Engineer: An exposed valine on a beta strand sits in the middle of this site on the UPF0235 protein Mal48_04960, from Planctomycetota. The binder is a nanobody, numbered sequentially rather than by an antibody scheme.

The target is: MTLNIQTHENDALLLPIQALPGSRRNGIIGEHDGHLKVAVTQVPEKGKANKAIIKLLSKELQLSKSQLMIVSGETNSRKKLRITGISSEQLLERLKKFLNR

The starting design is: EVQLVESGGGLVQPGGSLRLSCAASGFDFDLYIMSWVRQAPGKGLEWVAVINIDSDYIDYVDSVKGRFTISRDNAKKSLYLQMNSLRAEDTAVYYCARNGGGQDDYWYHNFDVRGQGTLVTVSS

Predicted starting complex, target first:
């Protein structure tokens, strides 16, 4: 187990993210130091990268955008994402193909 | 049941100070971005301030910058608003609000839970 997912009482999850803005392609590229590494092509300006991260994760994890919220590190490469409506086990299953690299 | 209970409102003279408190229960307070919003008599809701879960992102409506300070204590499940240099136009019912999801239009914040409010009256 490599991601530091925090589970809270009301089935909300807190997922640590390392953002890589200004990348060549959008994608979930793996894990480092307990953080999910997420690359986006948008530059790290005024929430553009954050919106791109939410869009990418909504698509790749098959979650609605309303289930995802950046709740810490809005202006920092290390962020915390709140995820609702999914268990940690389900989240890890959907992330499995990205974490076995 | 999600509850937000505001307190600390009252009557104060212009230039005075008040500290508002909000006690949260029934949800994981530590995971939610929180805001203060206000409603002046006969007006719509106006967003006042926002704070993220680690207090590393804070913002205010321009009219209160330098006068109001938002803070939170996650251990006490509490949100605060320190209001200094109060003006007549700050007269409003102040509400503690929990932000919902979504990253679009971050400045306007979609609120999914709001307390009953506490009245602040700034008058001579």
């Amino acid at each position: 187990m490599t991601l530091n997912i925090q589970t809270h009482e009301n089935d909300a999850l807190l997922l640590p993210i390392q953002a890589l803005p200004g990348s060549r392609r959008n994608g979930i590229i793996g894990e480092h130091d307990g953080h999910l590494k997420v690359a986006v092509t948008q530059v790290p300006e005024k929430g553009k990268a954050n919106k791109a991260i939410i869009k990418l994760l909504s698509k790749e994890l098959q979650l609605s955008k309303s289930q995802l919220m950046i709740v810490s590190g809005e202006t920092n490469s290390r962020k915390k994402l709140r995820i609702t409506g999914i268990s940690s086990e389900q989240l890890l299953e959907r992330l499995k193909k990205f974490l076995n690299r | 049941e999600v509850q937000l209970v505001e307190s600390g409102g009252g009557l104060v003279q212009p230039g005075g100070s008040l500290r508002l408190s909000c006690a949260a229960s029934g949800f994981d307070f530590d995971l939610y971005i929180m805001s203060w919003v206000r409603q002046a008599p006969g007006k719509g809701l106006e967003w006042v301030a926002v704070i993220n879960i680690d207090s590393d992102y804070i913002d205010y409506v321009d009219s209160v910058k330098g006068r109001f300070t938002i803070s939170r204590d996650n251990a006490k499940k509490s949100l605060y608003l320190q209001m200094n240099s109060l003006r007549a136009e700050d007269t409003a019912v102040y509400y503690c609000a929990r932000n919902g999801g979504g990253q679009d239009d971050y400045w306007y914040h979609n609120f999914d839970v709001r307390g009953q409010g506490t009245l602040v009256t700034v008058s001579s």

How do they meet?

Analyst: Every structure and outcome here is computed, not measured. The valine is target V71, and the binder's CDR2 lies along it and the stretch through E74. CDR1 covers target H8, A12, L14 and R82, while CDR3 reaches target I54 and M69.

Engineer: The start is our running best. True or false: with I53M and Q103I, the binder no longer binds as well.

Analyst: True, predicted binding is far weaker. Binder I53 rests against target L14, V71 and S72 and pairs its backbone with V71, while binder Q103 lies on target I54 and M69. The variant has no reliable placement, so its contacts cannot show which substitution is responsible.

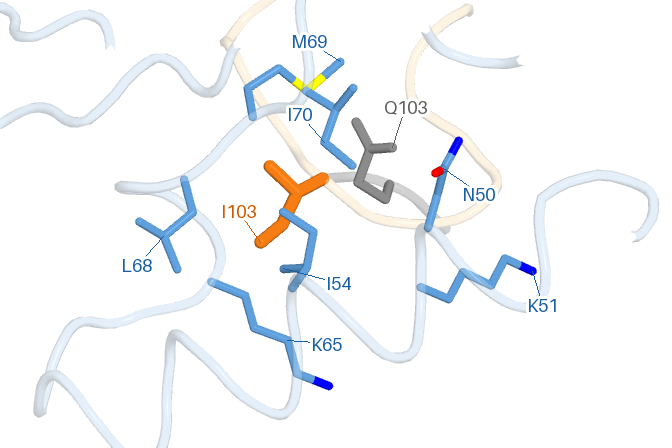
Q103I is overlaid on the earlier pose near target I54 and M69, with the old side chain gray, the new one orange and target residues blue. The close-ups each come from a single predicted structure, whose polar contacts are dashed; the description keeps to bonds found in a majority of the models.

Engineer: How would I53F with Q103N change the interaction?

Analyst: It would be expected to weaken it greatly. Again no dependable complex emerges. A phenyl ring may be too bulky for the isoleucine's place beside target L14 and V71, though binder 103 changes too.

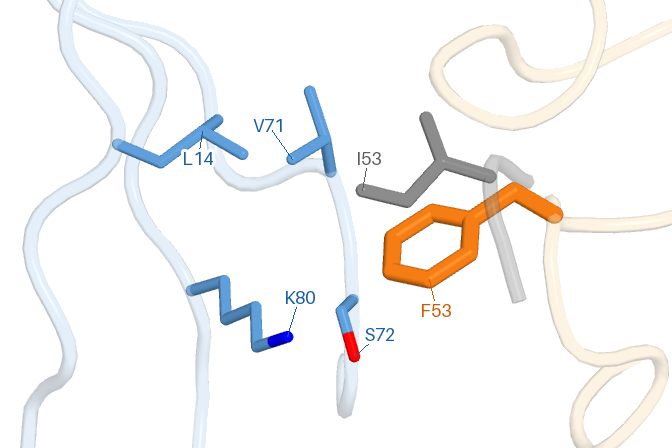
I53F is shown beside target L14, V71, S72 and K80.

Engineer: Is L31F with I33Y neutral for binding?

Analyst: Yes, it is predicted to be about neutral, and is not kept. Binder F31 retains leucine's contacts and spreads onto target Q6, T7 and L13. Binder Y33 keeps target V71, adds M69 and hydrogen-bonds to E74. The contacts don't explain why this wider footprint brings no gain.

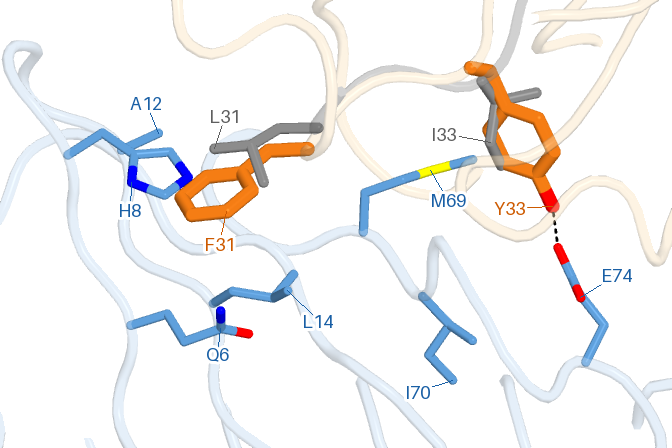
L31F and I33Y appear with target Q6, H8, L14, M69 and E74.

Engineer: Explain what D56W with Y57Q does.

Analyst: It impairs predicted binding. Binder D56 hydrogen-bonds to target S72 and the G73 backbone, whereas tryptophan finds no lasting contact. Binder Q57 stays on target E74 and bonds to T75, but binder D54 loses its salt bridge to target K80. The disrupted polar network probably outweighs the new bonds here and elsewhere.

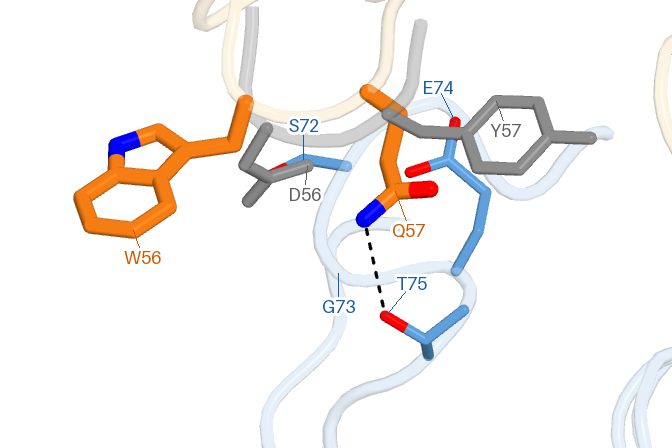
D56W and Y57Q are shown along target S72 through T75.

Engineer: Is the I53A, Y57R variant predicted to strengthen or weaken binding?

Analyst: To weaken it greatly. Binder A53 keeps the backbone bond to target V71 but no longer reaches L14 or S72, suggesting lost hydrophobic burial. Binder R57 lies against target E74 as tyrosine does, without forming a salt bridge.

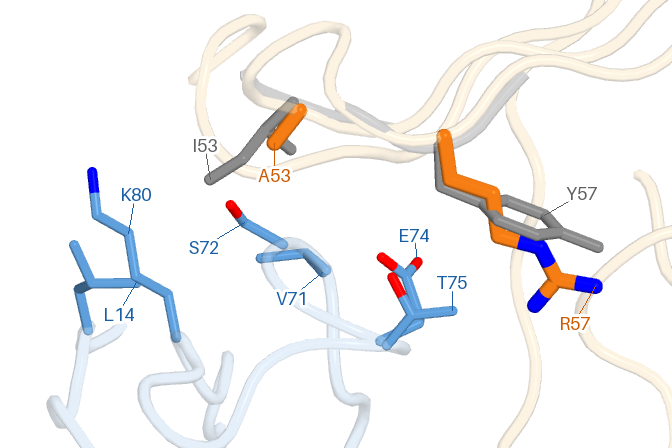
I53A and Y57R appear with target L14, V71, S72 and E74.

Engineer: True or false: with I53W and D54Q, the design binds less well than the running best.

Analyst: True, far less well in the prediction. It finds no convincing position on the target. Tryptophan plausibly overfills the space by target L14 and V71, and glutamine lacks the charge that pairs with target K80.

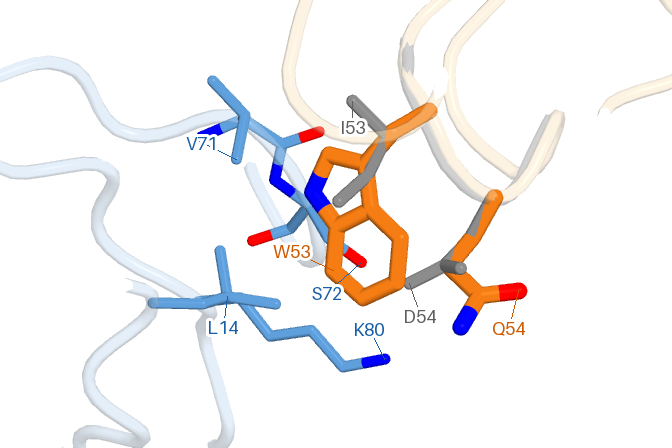
I53W and D54Q are overlaid on the earlier pose beside target L14, V71, S72 and K80.

Engineer: How would I53V with Q103D change the interaction?

Analyst: It would weaken the modelled interaction. Binder V53 holds target V71 and S72 but, one carbon smaller, misses L14. Binder D103 gives up target I54 and M69, perhaps because a short, charged side chain suits that nonpolar surface poorly.

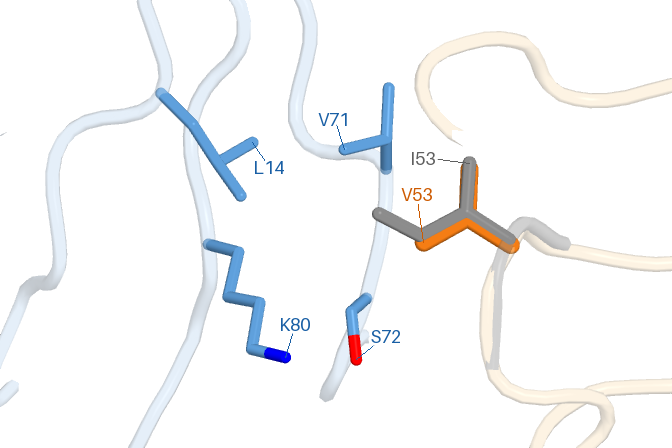
I53V is shown with target L14, V71, S72 and K80.

Engineer: Is L31Y with I53Y a neutral change?

Analyst: No, it is predicted to be highly detrimental. Both original side chains touch target L14, and with two tyrosines there is no trustworthy pose to inspect. Crowding at binder 53 would fit the other aromatics tried there, but binder Y31 may contribute.

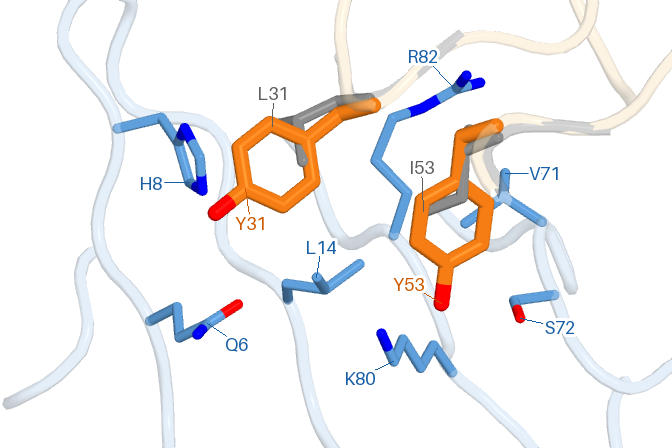
L31Y and I53Y are overlaid on the earlier pose near target H8, L14, V71 and R82.

Engineer: Explain what G26A with D28T does.

Analyst: It leaves predicted binding about unchanged. Binder G26 only grazes target N10, and alanine makes no stable contact. Binder T28 gives up aspartate's hydrogen bonds to the target E9 and N10 backbone and merely brushes H8 and E9. Those bonds may be worth little, or removing a negative charge near target E9 may compensate.

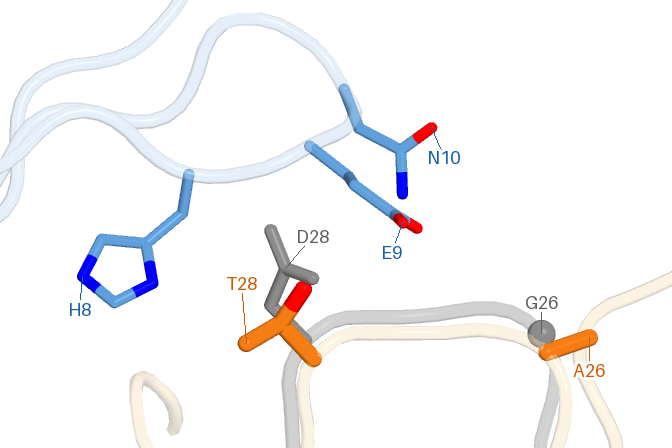
G26A and D28T appear beside target H8, E9 and N10.

Engineer: Is the D54N, D56L variant predicted to strengthen or weaken binding?

Analyst: To weaken it. Binder N54 loses the salt bridge to target K80 and the hydrogen bond to S72. Leucine at binder 56 cannot accept the hydrogen bonds that aspartate makes with target S72 and G73. This stretch appears to favor short carboxylates.

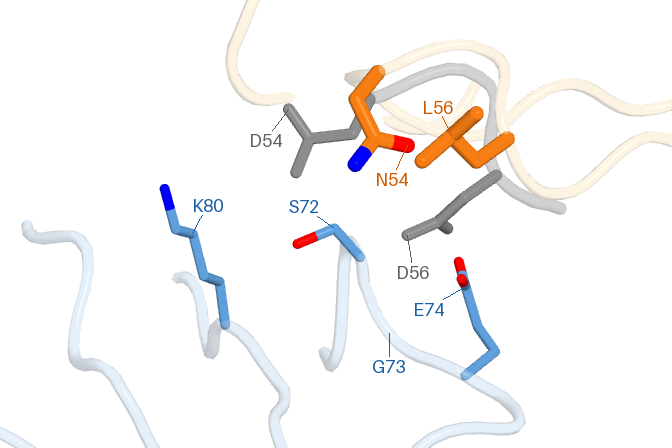
D54N and D56L are shown with target S72, G73, E74 and K80.

Engineer: True or false: with I53A and Q103G, binding falls below the running best.

Analyst: True, it is predicted to bind less well. Binder A53 again keeps only target V71, and binder G103 just skims target I54, K65 and L68. Both remove side-chain packing, so either could account for the loss.

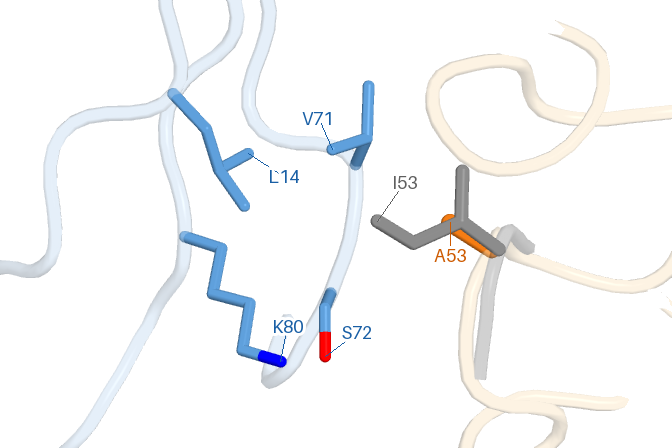
I53A appears beside target L14, V71, S72 and K80.

Engineer: How would D28Y with D54T change the interaction?

Analyst: It would be expected to weaken it. Binder Y28 lies across target H8, E9 and N10 and bonds to E9. Binder T54 keeps a hydrogen bond to target S72 but loses the K80 salt bridge, the likelier cost given that binder 28 tolerates threonine.

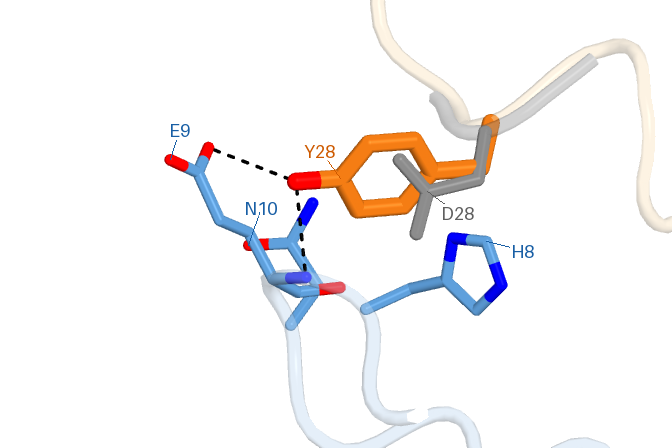
D28Y is shown against target H8, E9 and N10.

Engineer: Is D54K with Y106F neutral?

Analyst: No, computed binding is far worse, and no credible complex forms. Binder Y106 has only a glancing contact with target M69, so suspicion falls on the lysine, which puts a positive charge where aspartate pairs with target K80.

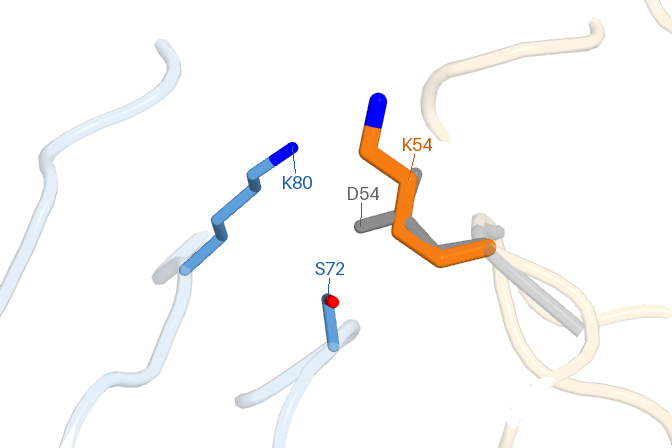
D54K is overlaid on the earlier pose beside target S72 and K80.

Engineer: Explain what D28E with G102S does.

Analyst: It leaves modelled binding about the same, so the start remains the running best. Binder E28 stays against target H8 without the backbone hydrogen bonds, again suggesting they are dispensable. Binder G102 lightly brushes target K65, L68 and M69, and serine brushes only M69.

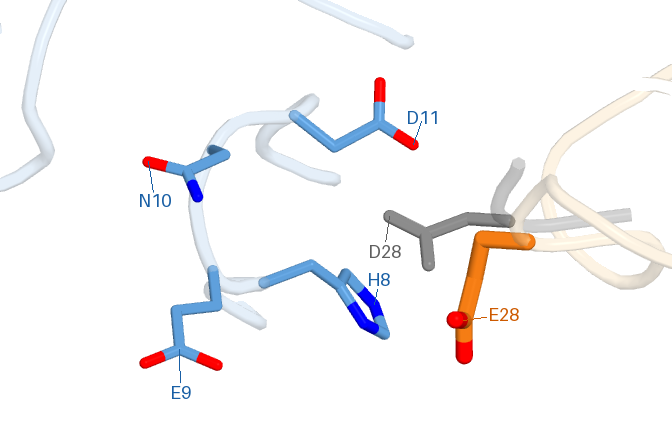
D28E appears with target H8, E9, N10 and D11.

Engineer: Is the L31F, G102R variant predicted to strengthen or weaken binding?

Analyst: To strengthen it, and both substitutions enter the running best. Where leucine covers target H8, A12 and L14, binder F31 also presses on target Q6, T7, L13 and R82. Binder R102 reaches target S66, and binder D30 gains a hydrogen bond to target H8. The flat ring seems to suit this broad patch, but L31F is neutral alongside I33Y. Either the arginine helps here or that tyrosine cancels a gain, and these designs cannot tell which.

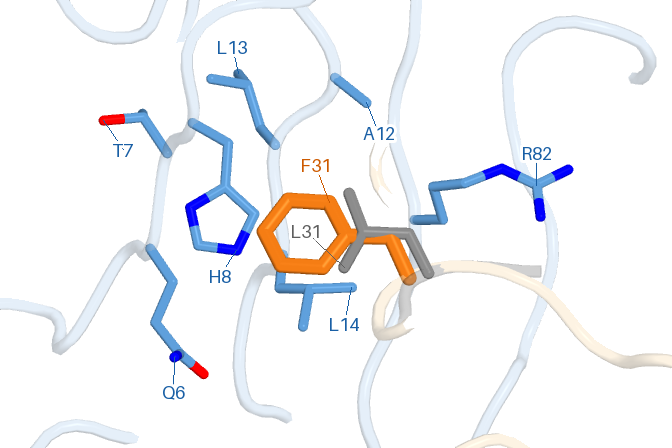
L31F is shown among target Q6, T7, H8, A12, L13, L14 and R82.

Engineer: True or false: with D30Y and F31K, the design no longer binds as well as this new running best.

Analyst: True, predicted binding drops sharply, leaving its placement uncertain. Binder D30's bond to target H8 and the ring at binder 31 are removed together. Lysine is probably ill suited to nonpolar target A12 and L14, with positive R82 nearby.

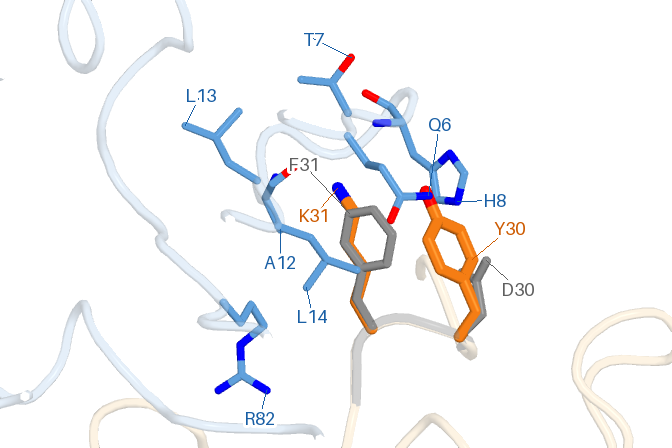
D30Y and F31K are overlaid on the earlier pose near target H8, A12, L14 and R82.

Engineer: How would Y32W with N52Q change the interaction?

Analyst: It would strengthen the predicted interaction, and both are carried forward. In the previous running best, binder N52 engages only target E74. Glutamine, one methylene longer, keeps that contact, hydrogen-bonds to the backbone of target I70, G73 and E74, and nestles against V71 and S72. Binder W32 lies on target R82 as tyrosine does, and binder Y57 picks up target T75. The amide's extra reach is a plausible cause, though the larger ring against arginine may also help.

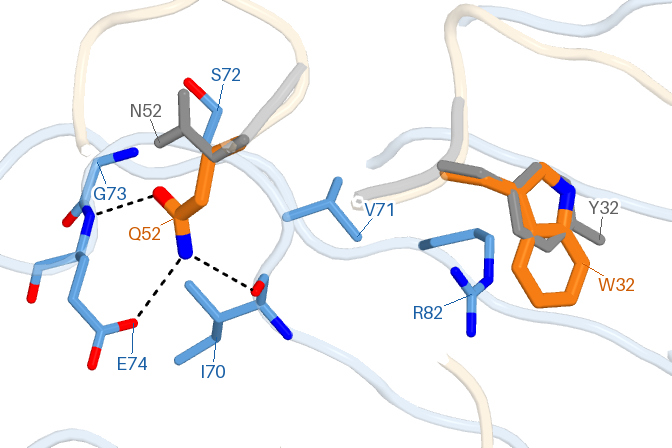
N52Q and Y32W appear with target I70 through E74 and R82.

Engineer: Is D54Y with Q103M neutral?

Analyst: No, it is predicted to be detrimental. Binder Y54 trades the salt bridge with target K80 for a hydrogen bond, and touches S72 without bonding to it. In the running best, binder Q103 lies on target M69 and I70 and bonds to the I70 backbone, whereas methionine touches only target I54. Either polar loss could matter.

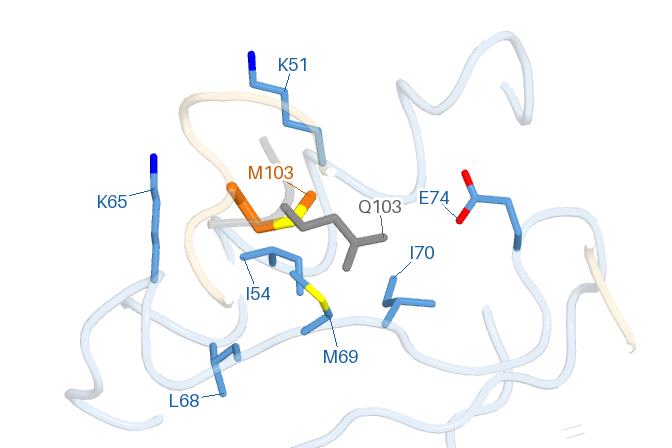
Q103M is shown near target K51, I54, M69 and I70.

Engineer: Explain what Q52N with I53V does.

Analyst: It impairs computed binding. Back at asparagine, binder 52 keeps target V71 and E74 but loses the bonds to the target backbone, and binder V53 again falls short of target L14. Both shortenings probably cost something, though their shares are unknown.

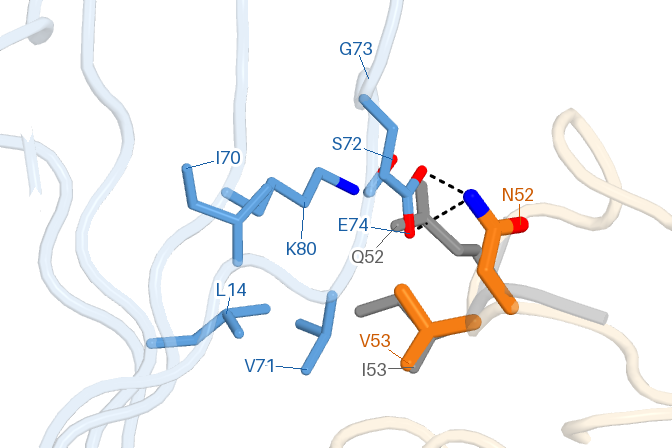
Q52N and I53V appear with target L14 and I70 through E74.

Engineer: Which design is best overall?

Analyst: The one carrying L31F, Y32W, N52Q and G102R. It is predicted to bind better than the start, and its interface is modelled with confidence.

Its sequence is: EVQLVESGGGLVQPGGSLRLSCAASGFDFDFWIMSWVRQAPGKGLEWVAVIQIDSDYIDYVDSVKGRFTISRDNAKKSLYLQMNSLRAEDTAVYYCARNGGRQDDYWYHNFDVRGQGTLVTVSS

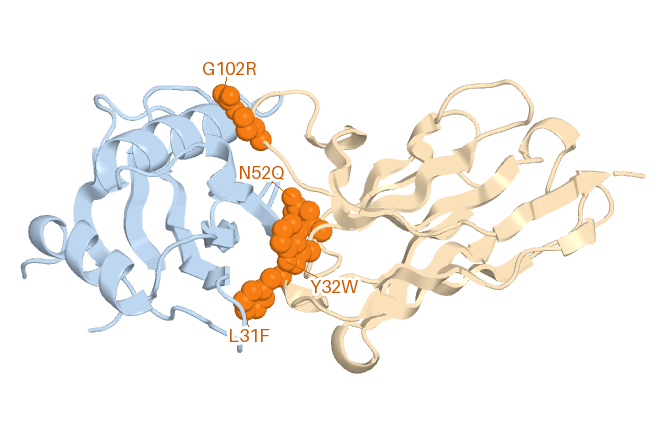
The whole final complex shows the target in pale blue and the binder in pale orange, with side chains that differ from the start as orange spheres.

Engineer: What does this target want from a binder?

Analyst: The substitutions all come in pairs, so each preference is an inference. The predictions favor a closely fitted CDR2: glutamine at binder 52 to reach the target backbone, isoleucine at 53 to span target L14 and V71, aspartate at 54 for target K80 and S72, and aspartate at 56 for target S72 and G73. Around that core, they favor phenylalanine at binder 31 together with arginine at 102, tryptophan at 32 alongside that glutamine at 52, and the original glutamine at 103. Binder 26 and 28 look tolerant of modest changes.

They disfavor enlarging or shrinking binder 53, removing or reversing the charge at 54, hydrophobic residues at 56, and probably lysine at 31. Extra contacts alone do not assure better predicted binding, and the designs that improve keep binder I53, D54 and D56 intact while building around them.